Engineer: The target is a response regulator from Sphaerotilaceae, possibly just one domain of it: MNTTDAALPVLVVGADRATAELLREWLADSGCAVEEDPSRGSGPGRYALIVVDVPYPRQGKTEPLQRMAHEYPGTPVIALSPTFHPSVEPSGEAARALGVHAVLPKPLHRGTLVAAAHRLLQLPPPPP

The starting binder is a nanobody: EVQLVESGGGLVQAGGSLRLSCVASGITIKNRFMAWYRQPPGNERDWVATIVRRMTMYADSVKGRFTVSRDNAKNTLYLQMNSLEPEDTATYYCWDQAKDIWGQGTLVTVSS

This is the structural model for those sequences.
Amino acid sequence: MNTTDAALPVLVVGADRATAELLREWLADSGCAVEEDPSRGSGPGRYALIVVDVPYPRQGKTEPLQRMAHEYPGTPVIALSPTFHPSVEPSGEAARALGVHAVLPKPLHRGTLVAAAHRLLQLPPPPP
Amino acid sequence: EVQLVESGGGLVQAGGSLRLSCVASGITIKNRFMAWYRQPPGNERDWVATIVRRMTMYADSVKGRFTVSRDNAKNTLYLQMNSLEPEDTATYYCWDQAKDIWGQGTLVTVSS
């Protein structure tokens, strides 16, 4: 018997290949299974977390975020962008303004990504 | 053979409460990704709540009123439904993500 069948499915949208591979690698120790394309029959209740790479959110180019909120209501969303301030509070005003649960600046750091994911997935904090 | 069997549905007045059960056999539900869906009469199946490990998620329409939980010793998934409204009338199904299997459903009717 294998207990890994309790993987936490995470959908990654809009990320380039390098970013998607980093997310897959960094979240693997948390028991996450990253998908870049939704499986057949996807929709609300199918993912535990969504990560959206949004290049210019302050210029109103937030359509992917609006689409995720519509297709996956109730699922936590992290927005990634190179245009977020490096010191942005992940669950602060920027997240609220975008209608997401967290924002993280690019370039990503493993520690901040894993901490945000654990908080939204209701996992124990990662070890220091 | 994997089976999910829902029970606990019935007729209840608006404002009332019900607890639905989903007894699993052929799998051990601990930590599994499982969910409740509902199908209102004449409509498509809508997501209600998900549990995976200790994480829970809820549709906006039920948040604060419904609670999903599981009892690993009884291999049973629960949906506690409080403050029921007529719009909650539906057949409720439990679902297991890994096996992609559904129960046969239990009908909840909320009268005004």
């Amino acid at each position: 018997m294998n207990t890994t069948d309790a993987a936490l499915p995470v959908l990654v949208v809009g990320a380039d290949r390098a970013t998607a591979e980093l997310l897959r690698e960094w979240l693997a120790d948390s028991g996450c299974a990253v998908e870049e394309d939704p499986s057949r029959g996807s929709g609300p209740g199918r993912y535990a977390l969504i990560v959206v790479d949004v290049p210019y959110p302050r210029q109103g180019k937030t359509e992917p975020l609006q689409r995720m909120a519509h297709e996956y209501p109730g699922t936590p969303v992290i927005a990634l962008s190179p245009t977020f301030h490096p010191s942005v509070e992940p669950s602060g005003e920027a997240a609220r303004a975008l209608g997401v649960h967290a924002v993280l600046p690019k370039p990503l750091h493993r520690g901040t990504l894993v901490a945000a994911a654990h908080r939204l997935l209701q996992l124990p904090p990662p070890p220091p | 053979e994997v089976q999910l069997v829902e029970s606990g549905g019935g007729l209840v007045q608006a404002g009332g409460s019900l607890r639905l059960s989903c007894v699993a056999s052929g799998i051990t539900i601990k930590n599994r990704f499982m969910a409740w869906y509902r199908q209102p009469p004449g409509n498509e199946r809508d997501w209600v709540a998900t549990i995976v490990r200790r994480m829970t998620m809820y549709a906006d329409s039920v948040k604060g009123r419904f609670t999903v939980s599981r009892d690993n010793a009884k291999n049973t998934l629960y949906l506690q439904m409080n403050s029921l409204e007529p719009e909650d009338t539906a057949t409720y199904y439990c679902w297991d993500q890994a096996k992609d299997i559904w129960g046969q459903g239990t009908l909840v009717t909320v009268s005004s």

Where does it sit?

Analyst: All structures and outcomes here are computed, and none has been checked by experiment. Numbering is sequential along each chain, not by an antibody scheme. The site spans the target's N-terminal stretch around L8 and P9, its loop from P44 to A48, and patches near P76 and Q122. Binder F33, in CDR1, rests against target P9 and G45 through A48. Framework Y37 and W47 and CDR3's W95 meet the same loop, while CDR2 covers L8 and both patches. Each trial is compared with the parent, the best design so far.

Engineer: Does N31I+M57V sacrifice binding strength?

Analyst: Yes, predicted strength falls sharply, and no reliable pose emerges. In the parent, CDR1's N31 only grazes target A6, while CDR2's M57 lies against target A48 and T75. A short, branched valine may fit poorly there, but either mutation could be responsible.

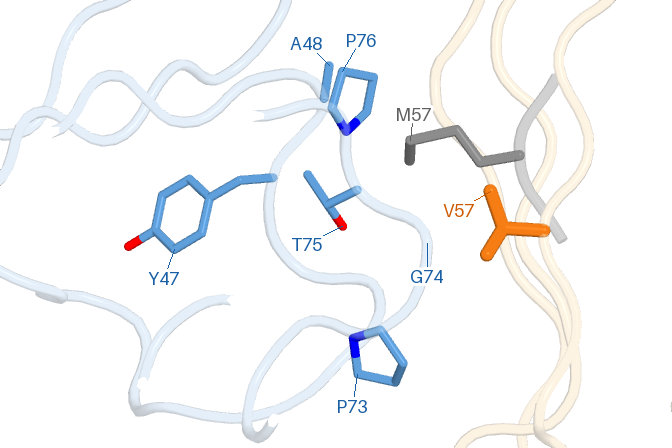
M57V near target A48, T75 and P76, with the old side chain gray, the new one orange and target residues blue. These views use one predicted model apiece and draw its polar contacts as dashes; the text follows the consensus of the predictions, so the two can differ.

Engineer: Is binding lost with R54T+Q97Y?

Analyst: No, a gain is predicted, and this becomes the parent. CDR2 position 54 just brushes target Q122 with either residue. In CDR3, Q97 has no lasting contact, whereas Y97 lays its ring against target A7 and P9 and hydrogen-bonds to E35. That makes tyrosine the likelier contributor, though it isn't tested alone. Binder W47 and M57 loosen against target G74 and T75.

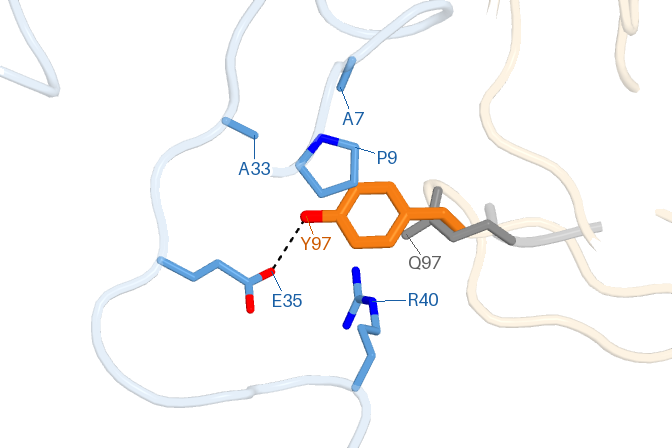
Q97Y with target A7, P9 and E35.

Engineer: I'm thinking about M57Y. Is it worth it?

Analyst: Probably not; predicted binding drops steeply, with no dependable pose. M57 now only skims target Y47 and G74 through P76. A rigid ring may be too wide for a space that accommodates flexible methionine.

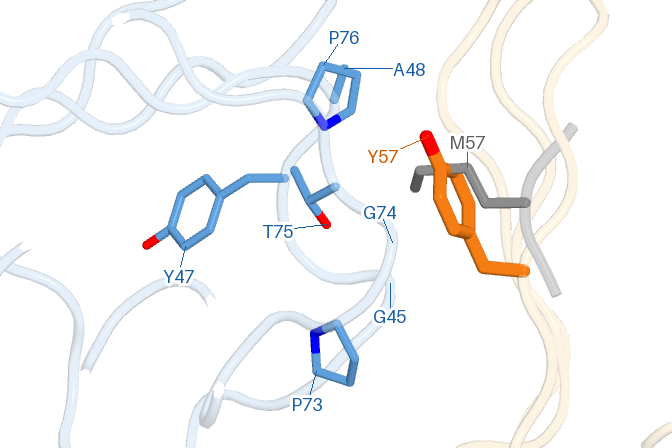
M57Y with target Y47, G74, T75 and P76.

Engineer: Does D100E weaken binding?

Analyst: Yes, it is predicted to. Neither acid holds a steady target contact from this CDR3 position, and binder T54 even gains a hydrogen bond to the backbone of target Q122. The contacts don't explain the decline.

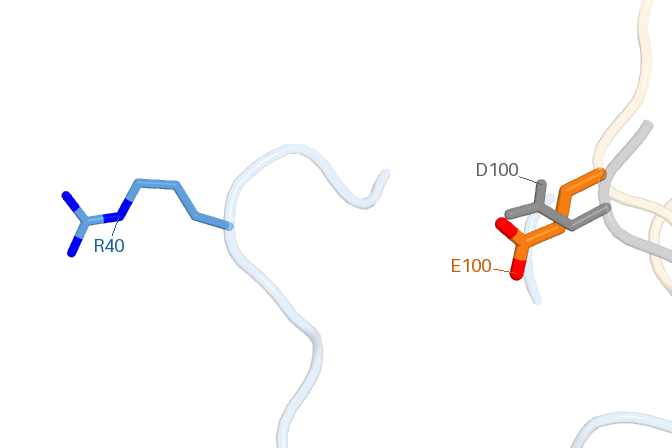
D100E with target R40.

Engineer: Does R32S+Y97F sacrifice strength?

Analyst: Yes, the modelled loss is large, and the pose becomes uncertain. Serine cannot keep the salt bridge from CDR1's R32 to target D5, and phenylalanine lacks the hydroxyl Y97 offers target E35. Two polar links go together, so their costs can't be separated.

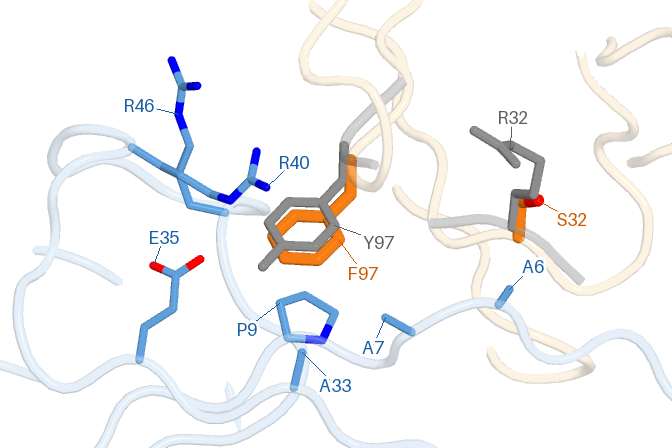
R32S+Y97F with target A6, A7, P9 and E35.

Engineer: Is binding lost with F33Q+Y97F?

Analyst: Yes, predicted binding declines greatly, without a trustworthy pose. Binder F33 fits between target P9 and the G45 to A48 stretch, and polar glutamine probably replaces that broad ring poorly. The hydroxyl at binder position 97 is also missing, so the blame remains unassigned.

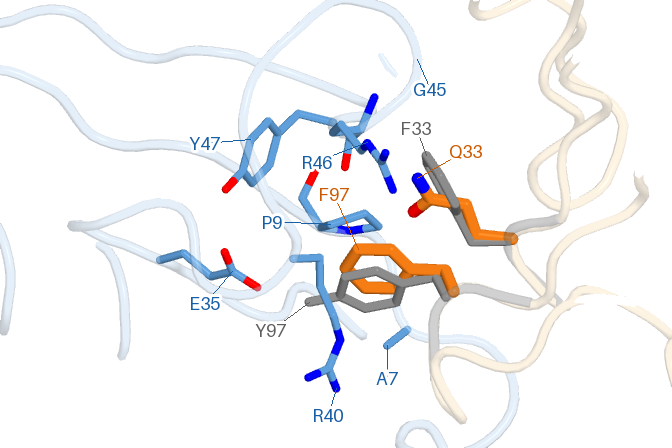
F33Q+Y97F laid onto the parent's pose, with target P9, E35, R46 and Y47.

Engineer: Would M57R be worth making?

Analyst: Probably, yes. A large gain in binding is predicted, and it becomes the parent. Where methionine makes glancing contact, arginine lies along target A48 and P76 and hydrogen-bonds to the A48 backbone. Its slender chain and donor-rich tip seem suited to a spot offering a backbone carbonyl. Elsewhere, binder Y97 settles against target E35, A98's backbone bonds to target R40, and framework W102 meets target R46.

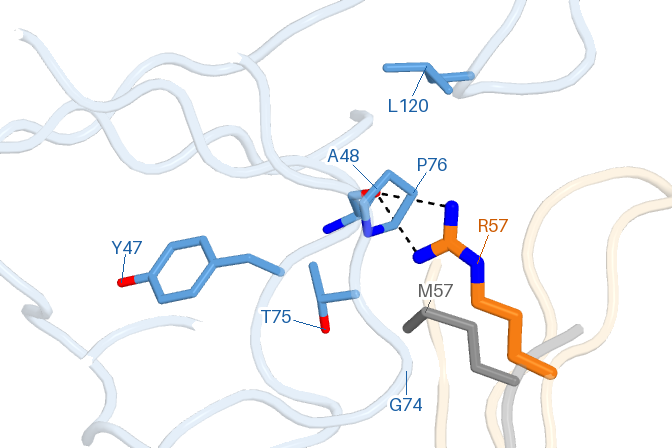
M57R with target A48, P76 and L120.

Engineer: Does R53K+W95F weaken binding?

Analyst: Yes, severely in the prediction, and no convincing pose remains. CDR2's R53 bonds to the backbone of target A6 and leans on L8 and L123. CDR3's W95 rests against target R40 and R46. Lysine has fewer hydrogen-bond donors and phenylalanine a smaller face, so either conservative swap could matter.

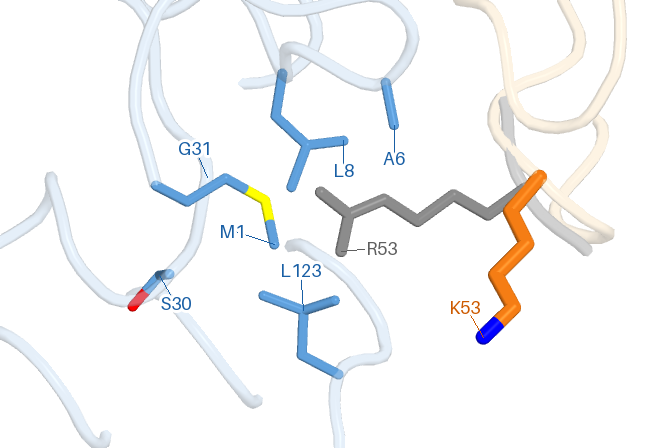
R53K laid onto the parent's pose, with target A6, L8 and L123.

Engineer: Does R32Y+R57M sacrifice strength?

Analyst: Yes, predicted strength is much lower. Binder Y32 still touches target D5, but with a hydrogen bond in place of the salt bridge. M57 gives up the bond to target A48. CDR2 picks up other contacts, while binder Y37, W95 and Y97 lose packing on target R46, R40 and E35, respectively. Undoing the previous gain could account for much of this, leaving the effect of R32Y unclear.

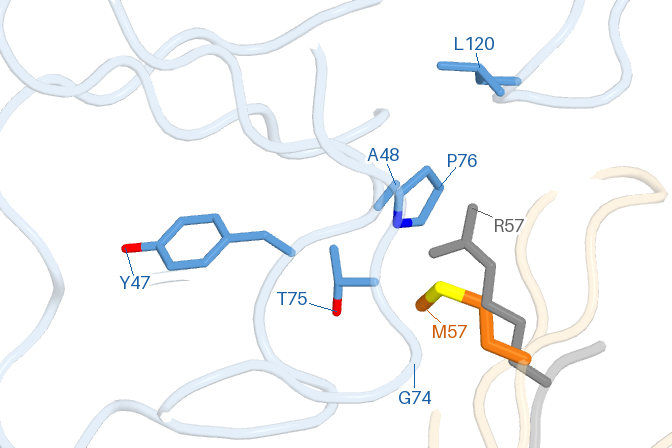
R57M with target Y47, A48 and P76.

Engineer: Is binding lost with F33M+R57Q?

Analyst: Yes, a major decline is predicted. Binder M33 keeps target P9, R46 and Y47 but lets go of G45 and A48. Q57 retains the backbone bond to target A48 without arginine's packing on A48 and P76. Despite a few new contacts elsewhere, both replacements cover less surface, which may explain the result.

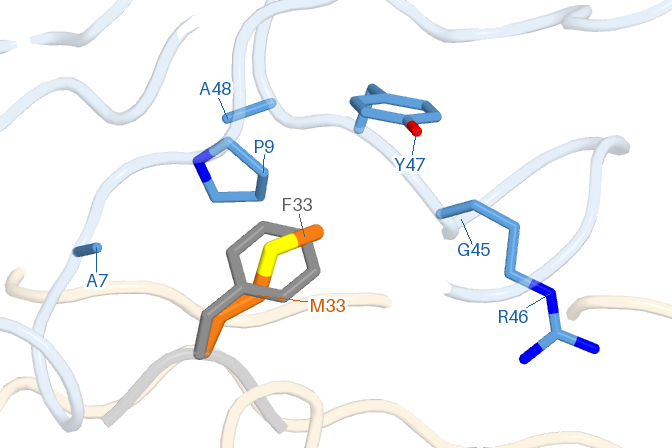
F33M with target P9, G45, R46, Y47 and A48.

Engineer: I'm considering V52G. Is it worth it?

Analyst: Probably, yes. Predicted binding improves, making this the parent. CDR2's V52 sits against target L8, which glycine hardly reaches. However, binder T50 gains a hydrogen bond to the backbone of target G45, and R53 gains bonds to the backbones of target S30 and G31. Less bulk or more backbone freedom may let the loop settle closer.

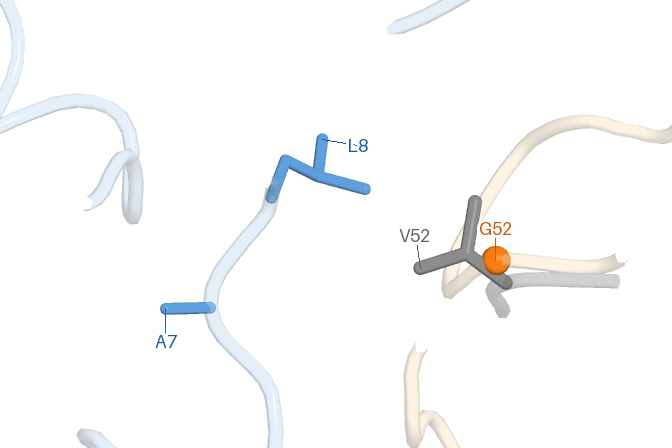
V52G with target A7 and L8.

Engineer: Does R57M weaken binding in this parent?

Analyst: No, predicted binding looks about the same, and the parent stays. R57 here bonds to the backbones of target A48 and L120, while methionine only skims the area. Binder R53 and M55 add packing on target A6 and A48. These contacts, or the loop around G52, may compensate, so arginine's advantage seems to depend on its neighbours.

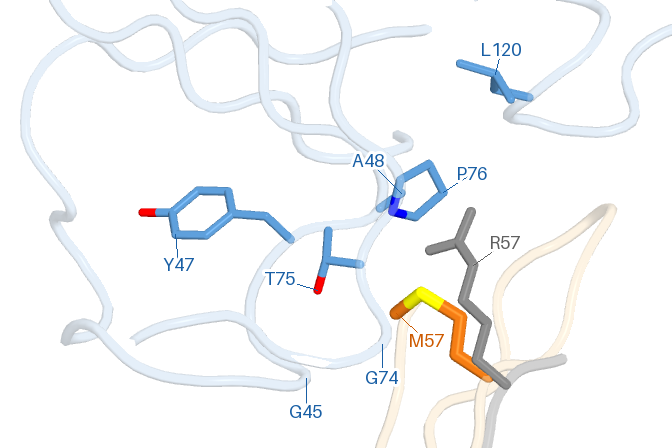
R57M with target A48, P76 and L120.

Engineer: Does R57Y sacrifice strength?

Analyst: Yes, a great deal in the model, which finds no secure pose. The parent's bonds to target A48 and L120 can hardly be the whole reason, since methionine does without them. Tyrosine has now fared badly here in two backgrounds, which points to its shape.

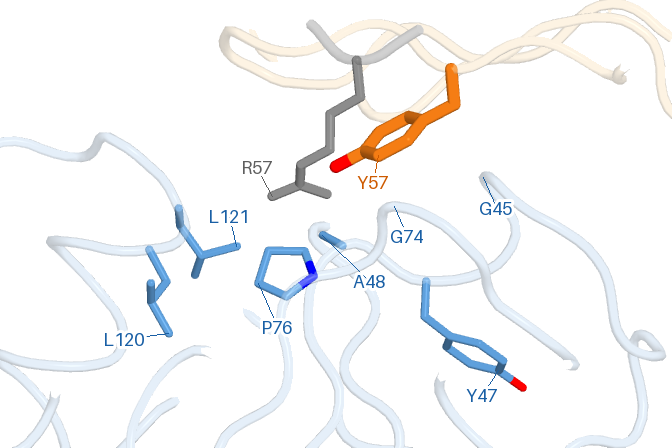
R57Y with target A48, P76 and L120.

Engineer: Is binding lost with T54A+Y97I?

Analyst: Yes, predicted binding falls heavily, and the pose is unresolved. Binder T54 now bonds to the backbone of target L121 and touches L123. Y97 spans target P9, E35 and R40, hydrogen-bonding to the last two. The pair removes two hydroxyls and a ring, and neither mutation is isolated.

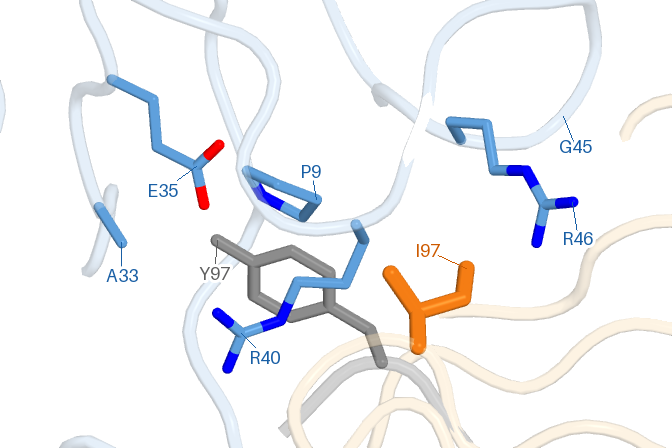
Y97I laid onto the parent's pose, with target P9, E35 and R40.

Engineer: Is M55K worth trying?

Analyst: Probably not; binding is predicted to fall. In CDR2, lysine keeps methionine's contact with target Q122 and adds a bond to the L120 backbone. Other bonds form too, but binder T54 loses target L121 and L123, and R57 trades its bond to target A48 for one to T75. A new charge beside R57 may unsettle the loop.

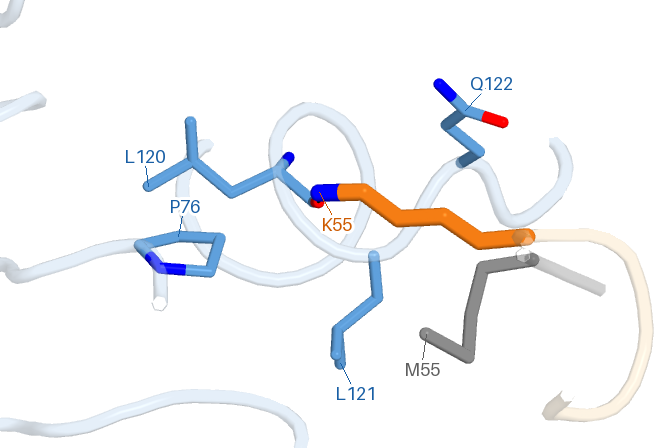
M55K with target L120, L121 and Q122.

Engineer: Does T54R weaken binding?

Analyst: No, predicted binding is essentially unchanged, so T54 stays. Arginine drops the bond to target L121 but lies against L123 and P124, perhaps offsetting that and a few losses elsewhere. This hints that Q97Y supplied the earlier joint gain, although the background differs.

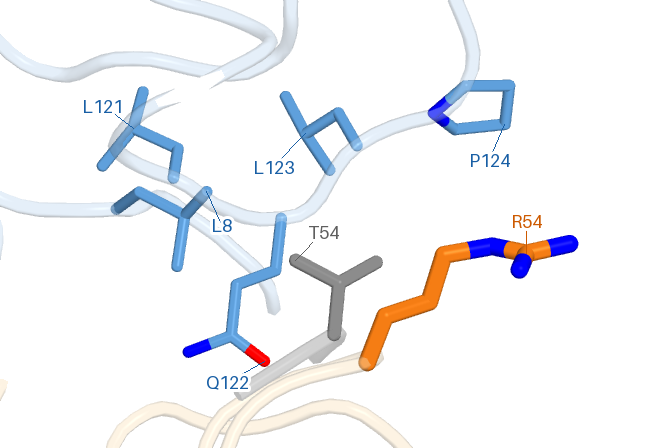
T54R with target L121, L123 and P124.

Engineer: Does T54I+Y97F sacrifice strength?

Analyst: Yes, predicted strength is lower. Binder I54 loses target L121 and L123 and merely grazes Q122. F97 keeps target P9 and R40 but loses E35. Binder T50 also releases target G45, and R53 releases A6 and L8. Either mutation could contribute, but the pose survives without the tyrosine hydroxyl.

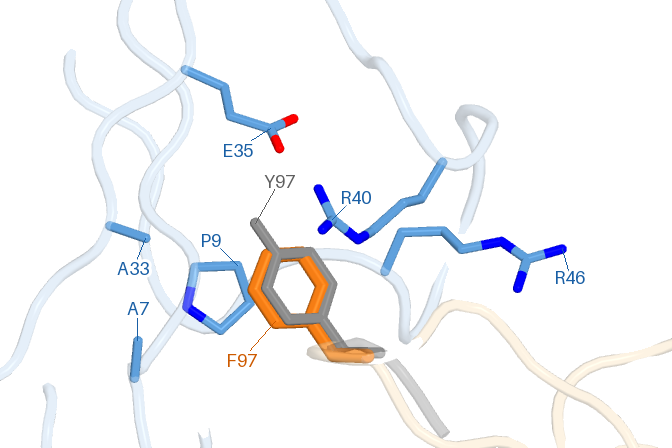
Y97F with target P9, E35 and R40.

Engineer: Which design comes out best overall?

Analyst: The one carrying V52G+R54T+M57R+Q97Y, with a confidently modelled interface and far better predicted binding than the start: EVQLVESGGGLVQAGGSLRLSCVASGITIKNRFMAWYRQPPGNERDWVATIGRTMTRYADSVKGRFTVSRDNAKNTLYLQMNSLEPEDTATYYCWDYAKDIWGQGTLVTVSS

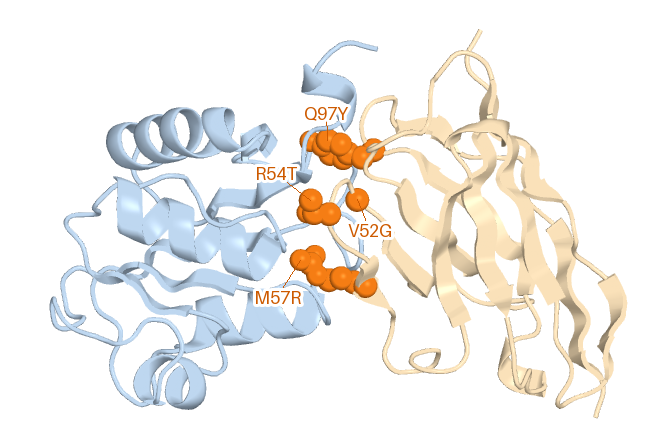
The whole final complex, with the target pale blue, the binder pale orange and side chains that differ from the start as orange spheres.

Engineer: What does this target want from a binder?

Analyst: The predictions favor aromatic side chains around target P9, R40 and R46: binder F33, W95 and Y97, whose hydroxyl also reaches target E35. Framework Y37, W47 and W102 support them along the target's P44 to R46 stretch. Binder R32 pairs with target D5, and R53 bonds to the backbone at target A6, S30 and G31. Replacements at 32, 33, 53, 95 and 97 all fare worse, though only in pairs, so their individual importance is inferred.

In CDR2, the predictions favor glycine at 52, apparently helping its neighbours reach the target's backbone, and a long, flexible residue at 57 beside target A48 and P76. Arginine serves best there, with methionine comparable once G52 is present. Position 54 accepts threonine or arginine. The clearest things to avoid are tyrosine at 57, lysine at 55 and glutamate at 100.